The target is the competence protein ComK from Faecalicoccus, possibly just one domain of it. The site combines an arginine-rich helix with a neighboring strand and loops, and the binder is a helical miniprotein of 67 residues.

Target sequence: MRCFFMTNYLYYNYANSSVCKVAEEQIEYEPCSSVHRYFDQECLRHGSTLKGRKTAYANQMNQKQYIPVIVQEKPHCIFFPIKPLDDPKNIWICYEKIDFVTYNKKICTIHFKDHTCLECEEPHRVQKQMRQIFRYLRRLDV

Starting binder: MEKLTPEEIEDFYRMAERFEKGEISFEEFYDFALKILAIAPNDPEFQRKAHRILERLKEKDEREKAQ

Here is the predicted structure of the unmutated complex.
């Protein structure tokens, strides 16, 4: 159906062993041993595996690091990381929930369609990830 | 931060044209336009031109829906 309004971004909370899913100024805690397991469960729910989705994107986009997770494809729901896979401070942002982004030299502010925002200290990474996902989706929509 | 390629810039104009032809909704064009603007923060000429087109098409869409 659609990329559902459940999550603008998510991160892992080691103190309570949960994935924290953020939207509309609310945090939903889902107990899970890792972000990896969370995304694999979500991919399985939509007929694929996390490994399969990551391998396909990496090959298609000739990208070796910071591989986004395409949780579902019709419609697309794509989460991209802003840090290396194993970084405990990583945040996974839903591309389809982004309205617009404002930048300065050290930070960017991601404005979501629900009128909330997230400040991010990785402006270059956010721009690069959004550009790659934009290119990926454009290839599919020839 | 890299500038858009000529192909990416042409793609913006093509999507604007698709909206004008009725091939996509304004909401589809708007989402596309804001995403491409977010990718090219360091291209002020493209930013100005794209924002002008976005405003013109937004006003057109609003007028047509009000009729």
């Amino acid at each position: 159906m659609r990329c559902f309004f459940m999550t603008n971004y998510l991160y892992y909370n080691y103190a309570n062993s949960s994935v924290c899913k953020v939207a509309e100024e609310q945090i939903e805690y889902e107990p899970c041993s890792s972000v990896h397991r969370y995304f694999d469960q979500e991919c399985l729910r939509h007929g694929s595996t996390l490994k399969g989705r990551k391998t396909a994107y990496a090959n298609q986009m000739n990208q070796k690091q910071y591989i986004p997770v395409i949780v579902q494809e019709k419609p697309h729901c794509i989460f991209f990381p802003i840090k290396p896979l194993d970084d405990p401070k990583n945040i996974w942002i839903c591309y389809e929930k982004i309205d617009f982004v404002t930048y300065n030299k050290k930070i960017c502010t991601i404005h979501f369609k629900d009128h909330t925002c997230l400040e991010c200290e990785e402006p270059h990474r956010v721009q690069k990830q959004m550009r790659q996902i934009f290119r990926y989706l454009r290839r599919l929509d020839v | 931060m890299e500038k858009l390629t000529p192909e990416e810039i042409e793609d913006f104009y093509r999507m604007a044209e698709r909206f004008e032809k009725g091939e996509i909704s304004f909401e589809e064009f708007y989402d596309f336009a804001l995403k491409i603007l977010a990718i090219a923060p360091n291209d002020p000429e493209f930013q100005r031109k794209a924002h002008r087109i976005l405003e013109r098409l937004k006003e057109k869409d609003e007028r047509e829906k009000a009729q």

The binder's N-terminal loop and first helix face target R131, R135 and R138. Its second helix lies against M130 and F134 and reaches the strand carrying D99 through Y103. In the text, residues numbered 95 or higher are the target's, and the rest are the binder's.

Every structure and outcome here is a computer prediction, with no bench measurement behind it. Each step is compared with the baseline, the best design up to that point.

## Step 1: Positions 1, 8 and 41

With M1→S, E8→D and P41→M, the binder is predicted to bind much more weakly. D8 keeps both salt bridges, to R131 and R135. But the small serine gives up methionine's packing around Y103 and P123, M41 loses Q127, and K35 leaves I98. Lost packing may explain the drop, though no single swap can be blamed.

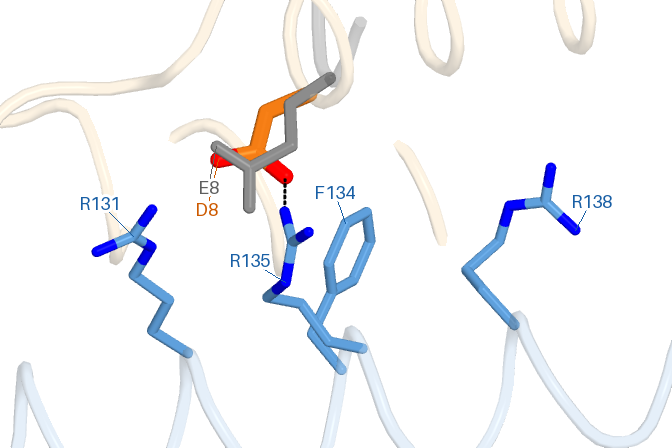
E8→D near target R131 and R135, with the old side chain gray, the new one orange and target residues blue. Only one of the repeated predictions is pictured each time, with dashes for its possible hydrogen bonds; only those that persist from model to model count as bonds in the text.

## Step 2: Positions 2, 18 and 41

E2→W, R18→D and P41→L give a design predicted to bind far more weakly, with no reliable placement on the target. Tryptophan cannot replace E2's salt bridge to R131, and leucine may disturb the loop where proline met Y103 and Q127. R18 had no stable target contact to lose.

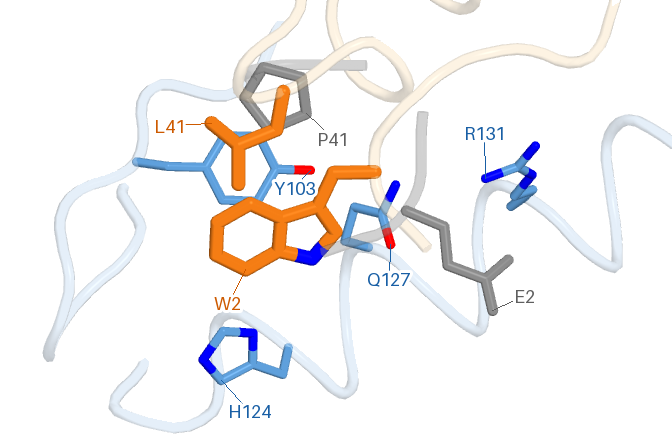
E2→W and P41→L, with target Y103, Q127 and R131.

## Step 3: Positions 2, 35 and 39

After E2→Q, K35→M and I39→D, predicted binding is much weaker, and again the binder's position is uncertain. I39 had nestled against M130, R131 and F134, a largely greasy spot that probably suits aspartate poorly. The other swaps remove E2's charge and the amine K35 can offer to the I98 backbone.

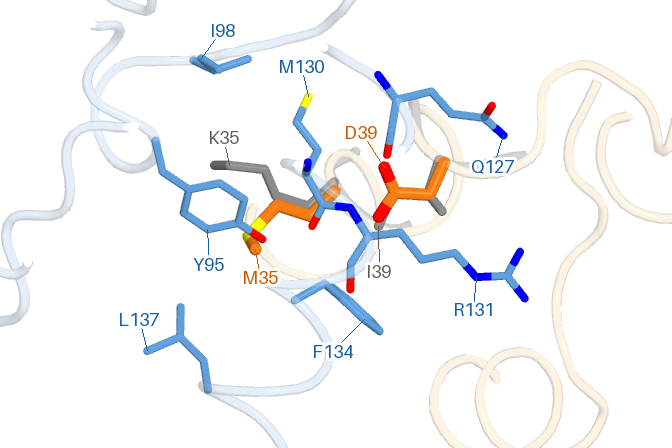
K35→M and I39→D laid onto the earlier design's pose, with target I98, M130 and F134.

## Step 4: Position 39

I39→V alone is predicted to bind more weakly. Valine keeps the backbone hydrogen bond to Q127 and still meets M130 and R131, but no longer reaches F134. M1 also loses Y103. Isoleucine's extra carbon seems to help fill this spot.

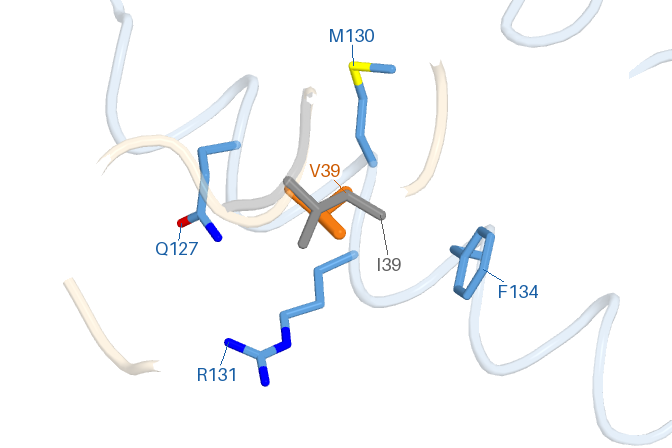
I39→V beside target M130, R131 and F134.

## Step 5: Position 7

E7→W leaves predicted binding about the same, so the baseline stands. Glutamate only grazed R138, whereas tryptophan rests against R135, and M15 now meets R138. E8 loses its salt bridge to R135, which may cancel those gains.

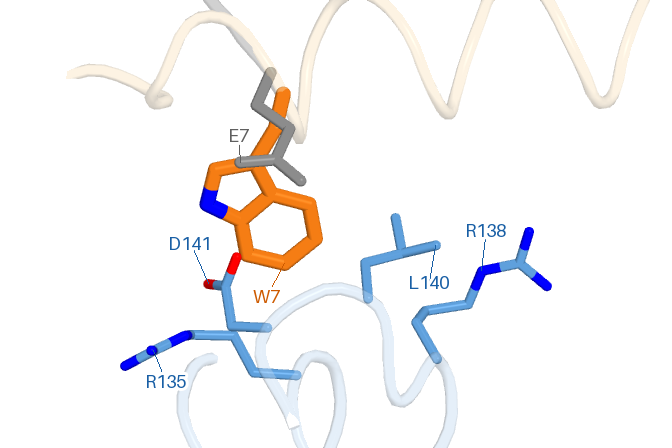
E7→W near target R135 and R138.

## Step 6: Positions 4, 7 and 41

L4→I, E7→Q and P41→A make little difference to predicted binding and are not kept. Position 4 still just brushes R131. Q7 settles against R138 and E2 gains a backbone hydrogen bond to Q127, while A41 holds Y103 but loses Q127, and the E8–R135 bridge breaks. The trade appears even.

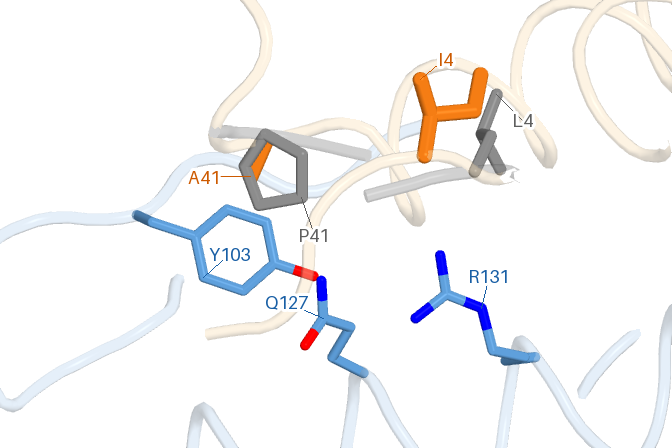
P41→A and L4→I, with target Y103, Q127 and R131.

## Step 7: Positions 11, 34 and 64

Carrying D11→E, L34→N and E64→L, the design is predicted to bind more tightly, and all three swaps enter the baseline. Leucine merely leaned on D99. Asparagine hydrogen-bonds to both its side chain and its backbone, and touches F100, a plausible gain at a polar strand edge. E11 preserves the R138 salt bridge, and position 64 stays clear of the target. This step alone cannot divide the credit.

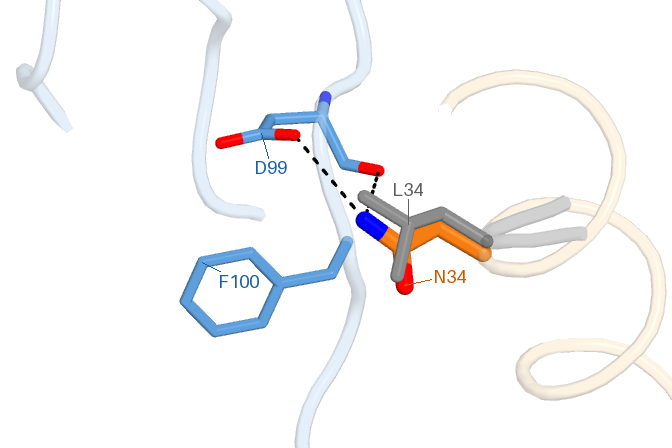
L34→N beside target D99 and F100.

## Step 8: Position 8

The single swap E8→H is predicted to bind much more weakly. Histidine touches F134 but forfeits the salt bridges to both R131 and R135. A mostly neutral ring seems a poor substitute for an acid among these arginines.

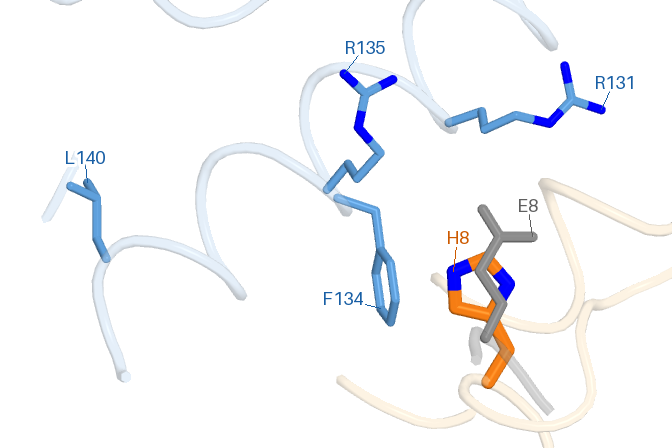
E8→H near target R131, F134 and R135.

## Step 9: Position 34

N34→L restores the original leucine, and the design is predicted to bind more weakly. Both hydrogen bonds to D99 give way to simple packing, the F100 contact goes, and P41 loses Q127. This isolates a benefit from asparagine, probably because its amide can pair with the strand.

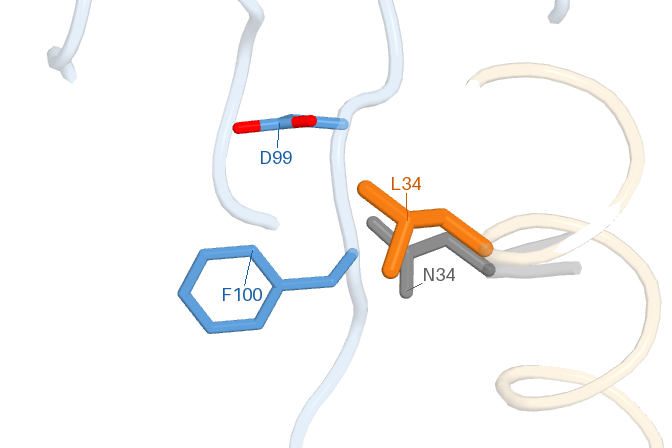
N34→L beside target D99 and F100.

## Step 10: Positions 8, 11 and 38

Predicted binding falls sharply with E8→D, E11→K and A38→W, and no dependable complex emerges. Lysine puts a positive charge where E11 paired with R138. Tryptophan may be too large for alanine's snug place against V101 and M130. Aspartate at position 8 kept its bridges in step 1, making it a less obvious suspect.

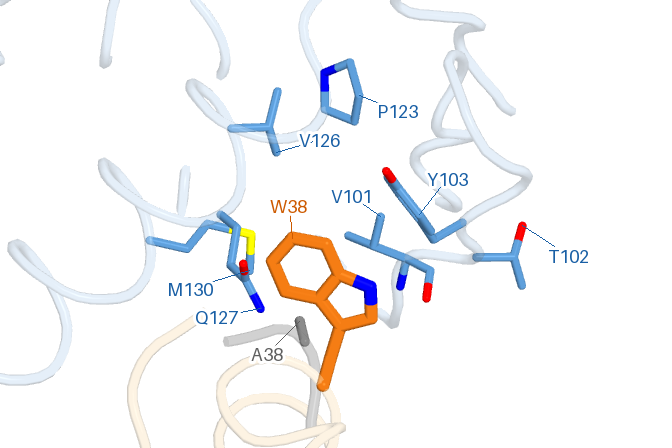
A38→W, with target V101, Y103 and M130.

## Step 11: Positions 8, 30 and 35

E8→Q, Y30→N and K35→F together are predicted to bind far more weakly. The binder shifts, with F35 lying against R131, F134 and R135 instead of lysine's partners Y95 and I98. N30 gains a hydrogen bond to the D99 backbone, but neutral Q8 finds no lasting partner and E11 loses R138. The new contacts apparently cannot replace the old anchors.

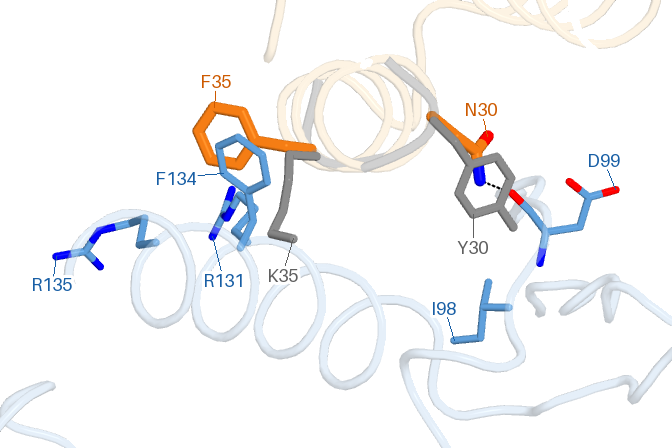
K35→F and Y30→N, with the old binder laid onto the new pose, near target I98, D99 and F134.

## Step 12: Positions 2, 35 and 38

Combining E2→T, K35→E and A38→T greatly weakens predicted binding. T38 keeps alanine's contacts, but T2 drops the R131 salt bridge. E35 hydrogen-bonds to Y95 and pairs with R138, while its bond to the I98 backbone disappears, as does E11's bridge to R138. The new acid may simply compete for that arginine.

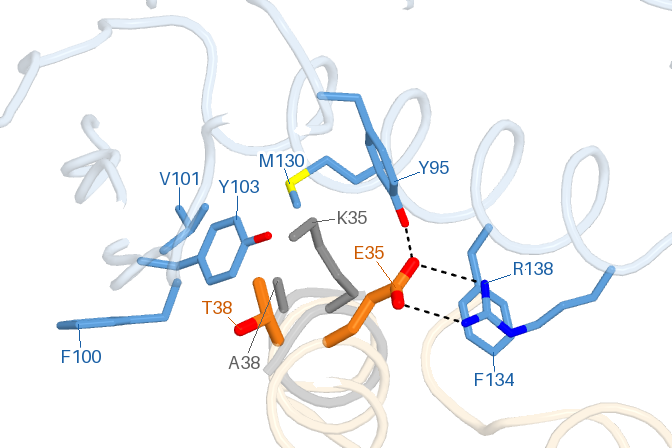
A38→T and K35→E, with target Y95, V101 and R138.

## Step 13: Positions 2, 30 and 35

With E2→S, Y30→F and K35→Q, the binder is again predicted to bind much more weakly. S2 trades the R131 salt bridge for a hydrogen bond, F30 loses tyrosine's faint contact with D99, and N34 leaves F100. Q35 bonds to Y95 but lets go of I98. Lysine's hold on that backbone may outweigh the repulsion from nearby K113, though the other swaps cloud the comparison.

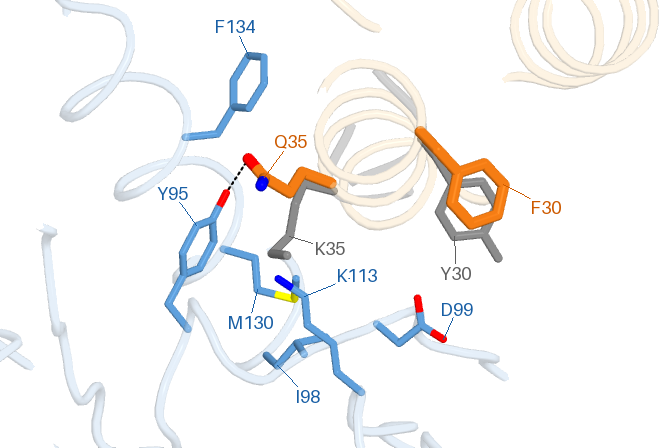
K35→Q and Y30→F near target Y95, I98 and D99.

## Step 14: Position 31

D31→E is predicted to bind more weakly. The salt bridge to K113 survives, and K35 even gains a contact with M130, so the contacts do not explain the result.

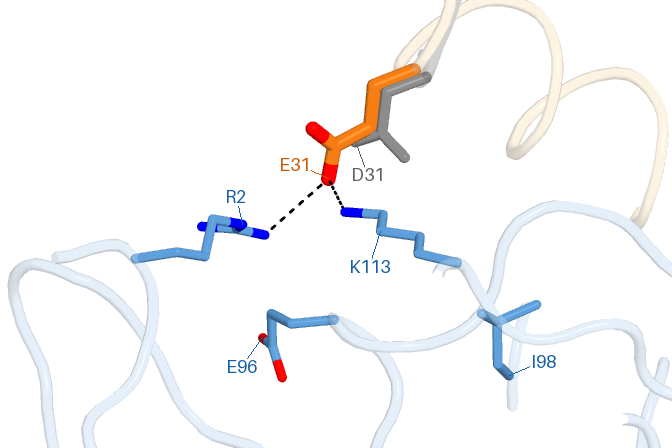
D31→E near target I98 and K113.

## Step 15: Positions 11, 38 and 39

A large drop in predicted binding follows E11→R, A38→G and I39→L. R11 reaches D141 but sits beside the like-charged R138. Glycine gives up alanine's contacts, and L39 loses M130 and the backbone bond to Q127. N34 also loses the D99 backbone and F100, suggesting that the second helix sits less well along the strand.

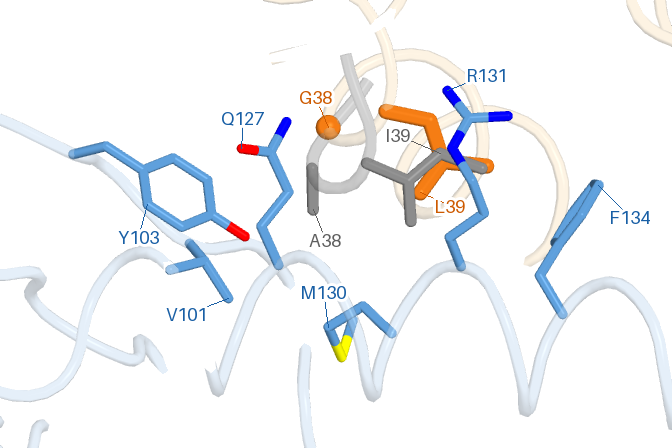
I39→L and A38→G, with target V101, Y103, M130 and F134.

## Step 16: Positions 5, 34 and 35

T5→V, N34→G and K35→E yield a design predicted to bind far more weakly, without a trustworthy bound arrangement. T5 had only skimmed the target. The likelier causes are glycine, which lacks N34's amide and can loosen a helix, and glutamate, which cannot donate K35's hydrogen bond to I98.

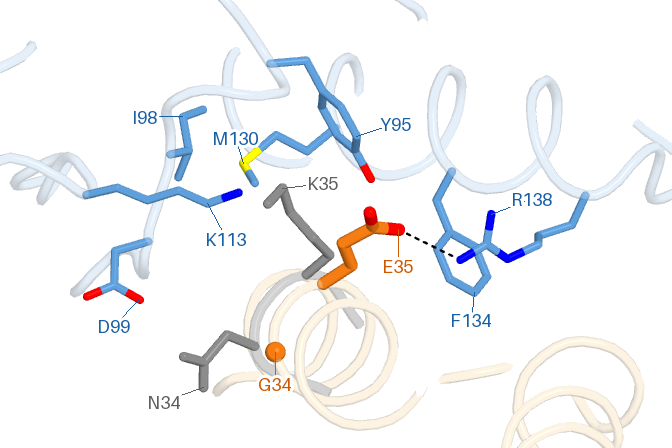
K35→E and N34→G, with target Y95, I98 and D99.

## Step 17: Position 30

Y30→R is predicted to bind more tightly and joins the baseline. Tyrosine hardly reached D99, whereas arginine forms a salt bridge with it, the likely source of the gain. N34 sits closer against D99 too. Elsewhere, E2 adds contacts with R131 as E8 loses its bridge there, while M1 leaves Y103 and A38 leaves M130.

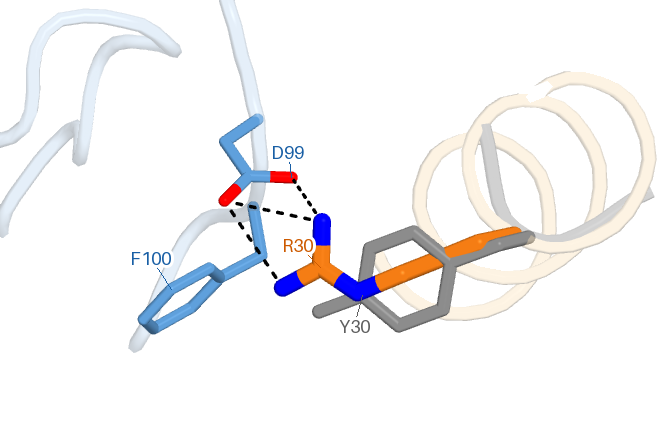
Y30→R beside target D99 and F100.

## What the target wants

The best design carries D11→E, Y30→R, L34→N and E64→L. Its modelled interface is confident, and it is predicted to bind much more tightly than the starting binder.

Final binder: MEKLTPEEIEEFYRMAERFEKGEISFEEFRDFANKILAIAPNDPEFQRKAHRILERLKEKDERLKAQ

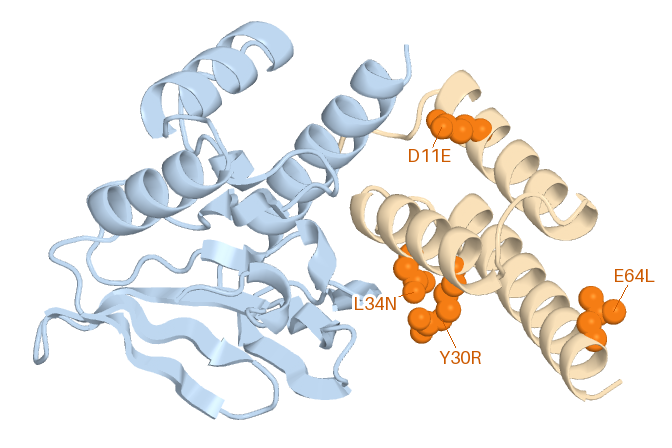
The final complex, with the target pale blue, the binder pale orange and side chains that differ from the start as orange spheres.

The predictions favor acids at binder positions 2, 8 and 11, facing R131, R135 and R138, with the clearest evidence at position 8. Target D99 is best served by arginine at 30 and asparagine at 34, and K113 by aspartate rather than glutamate at 31. In the center, F32, I36 and I39 cover F134, with isoleucine preferred over valine at 39. A small A38 fits against the strand, and K35 holds the I98 backbone.

The predictions argue against stripping acids from the arginine-facing side, shortening I39 or putting leucine at 34. Positive charge at 11, tryptophan or glycine at 38, aspartate at 39 and replacements for K35 also look risky, although each was tried only alongside other swaps.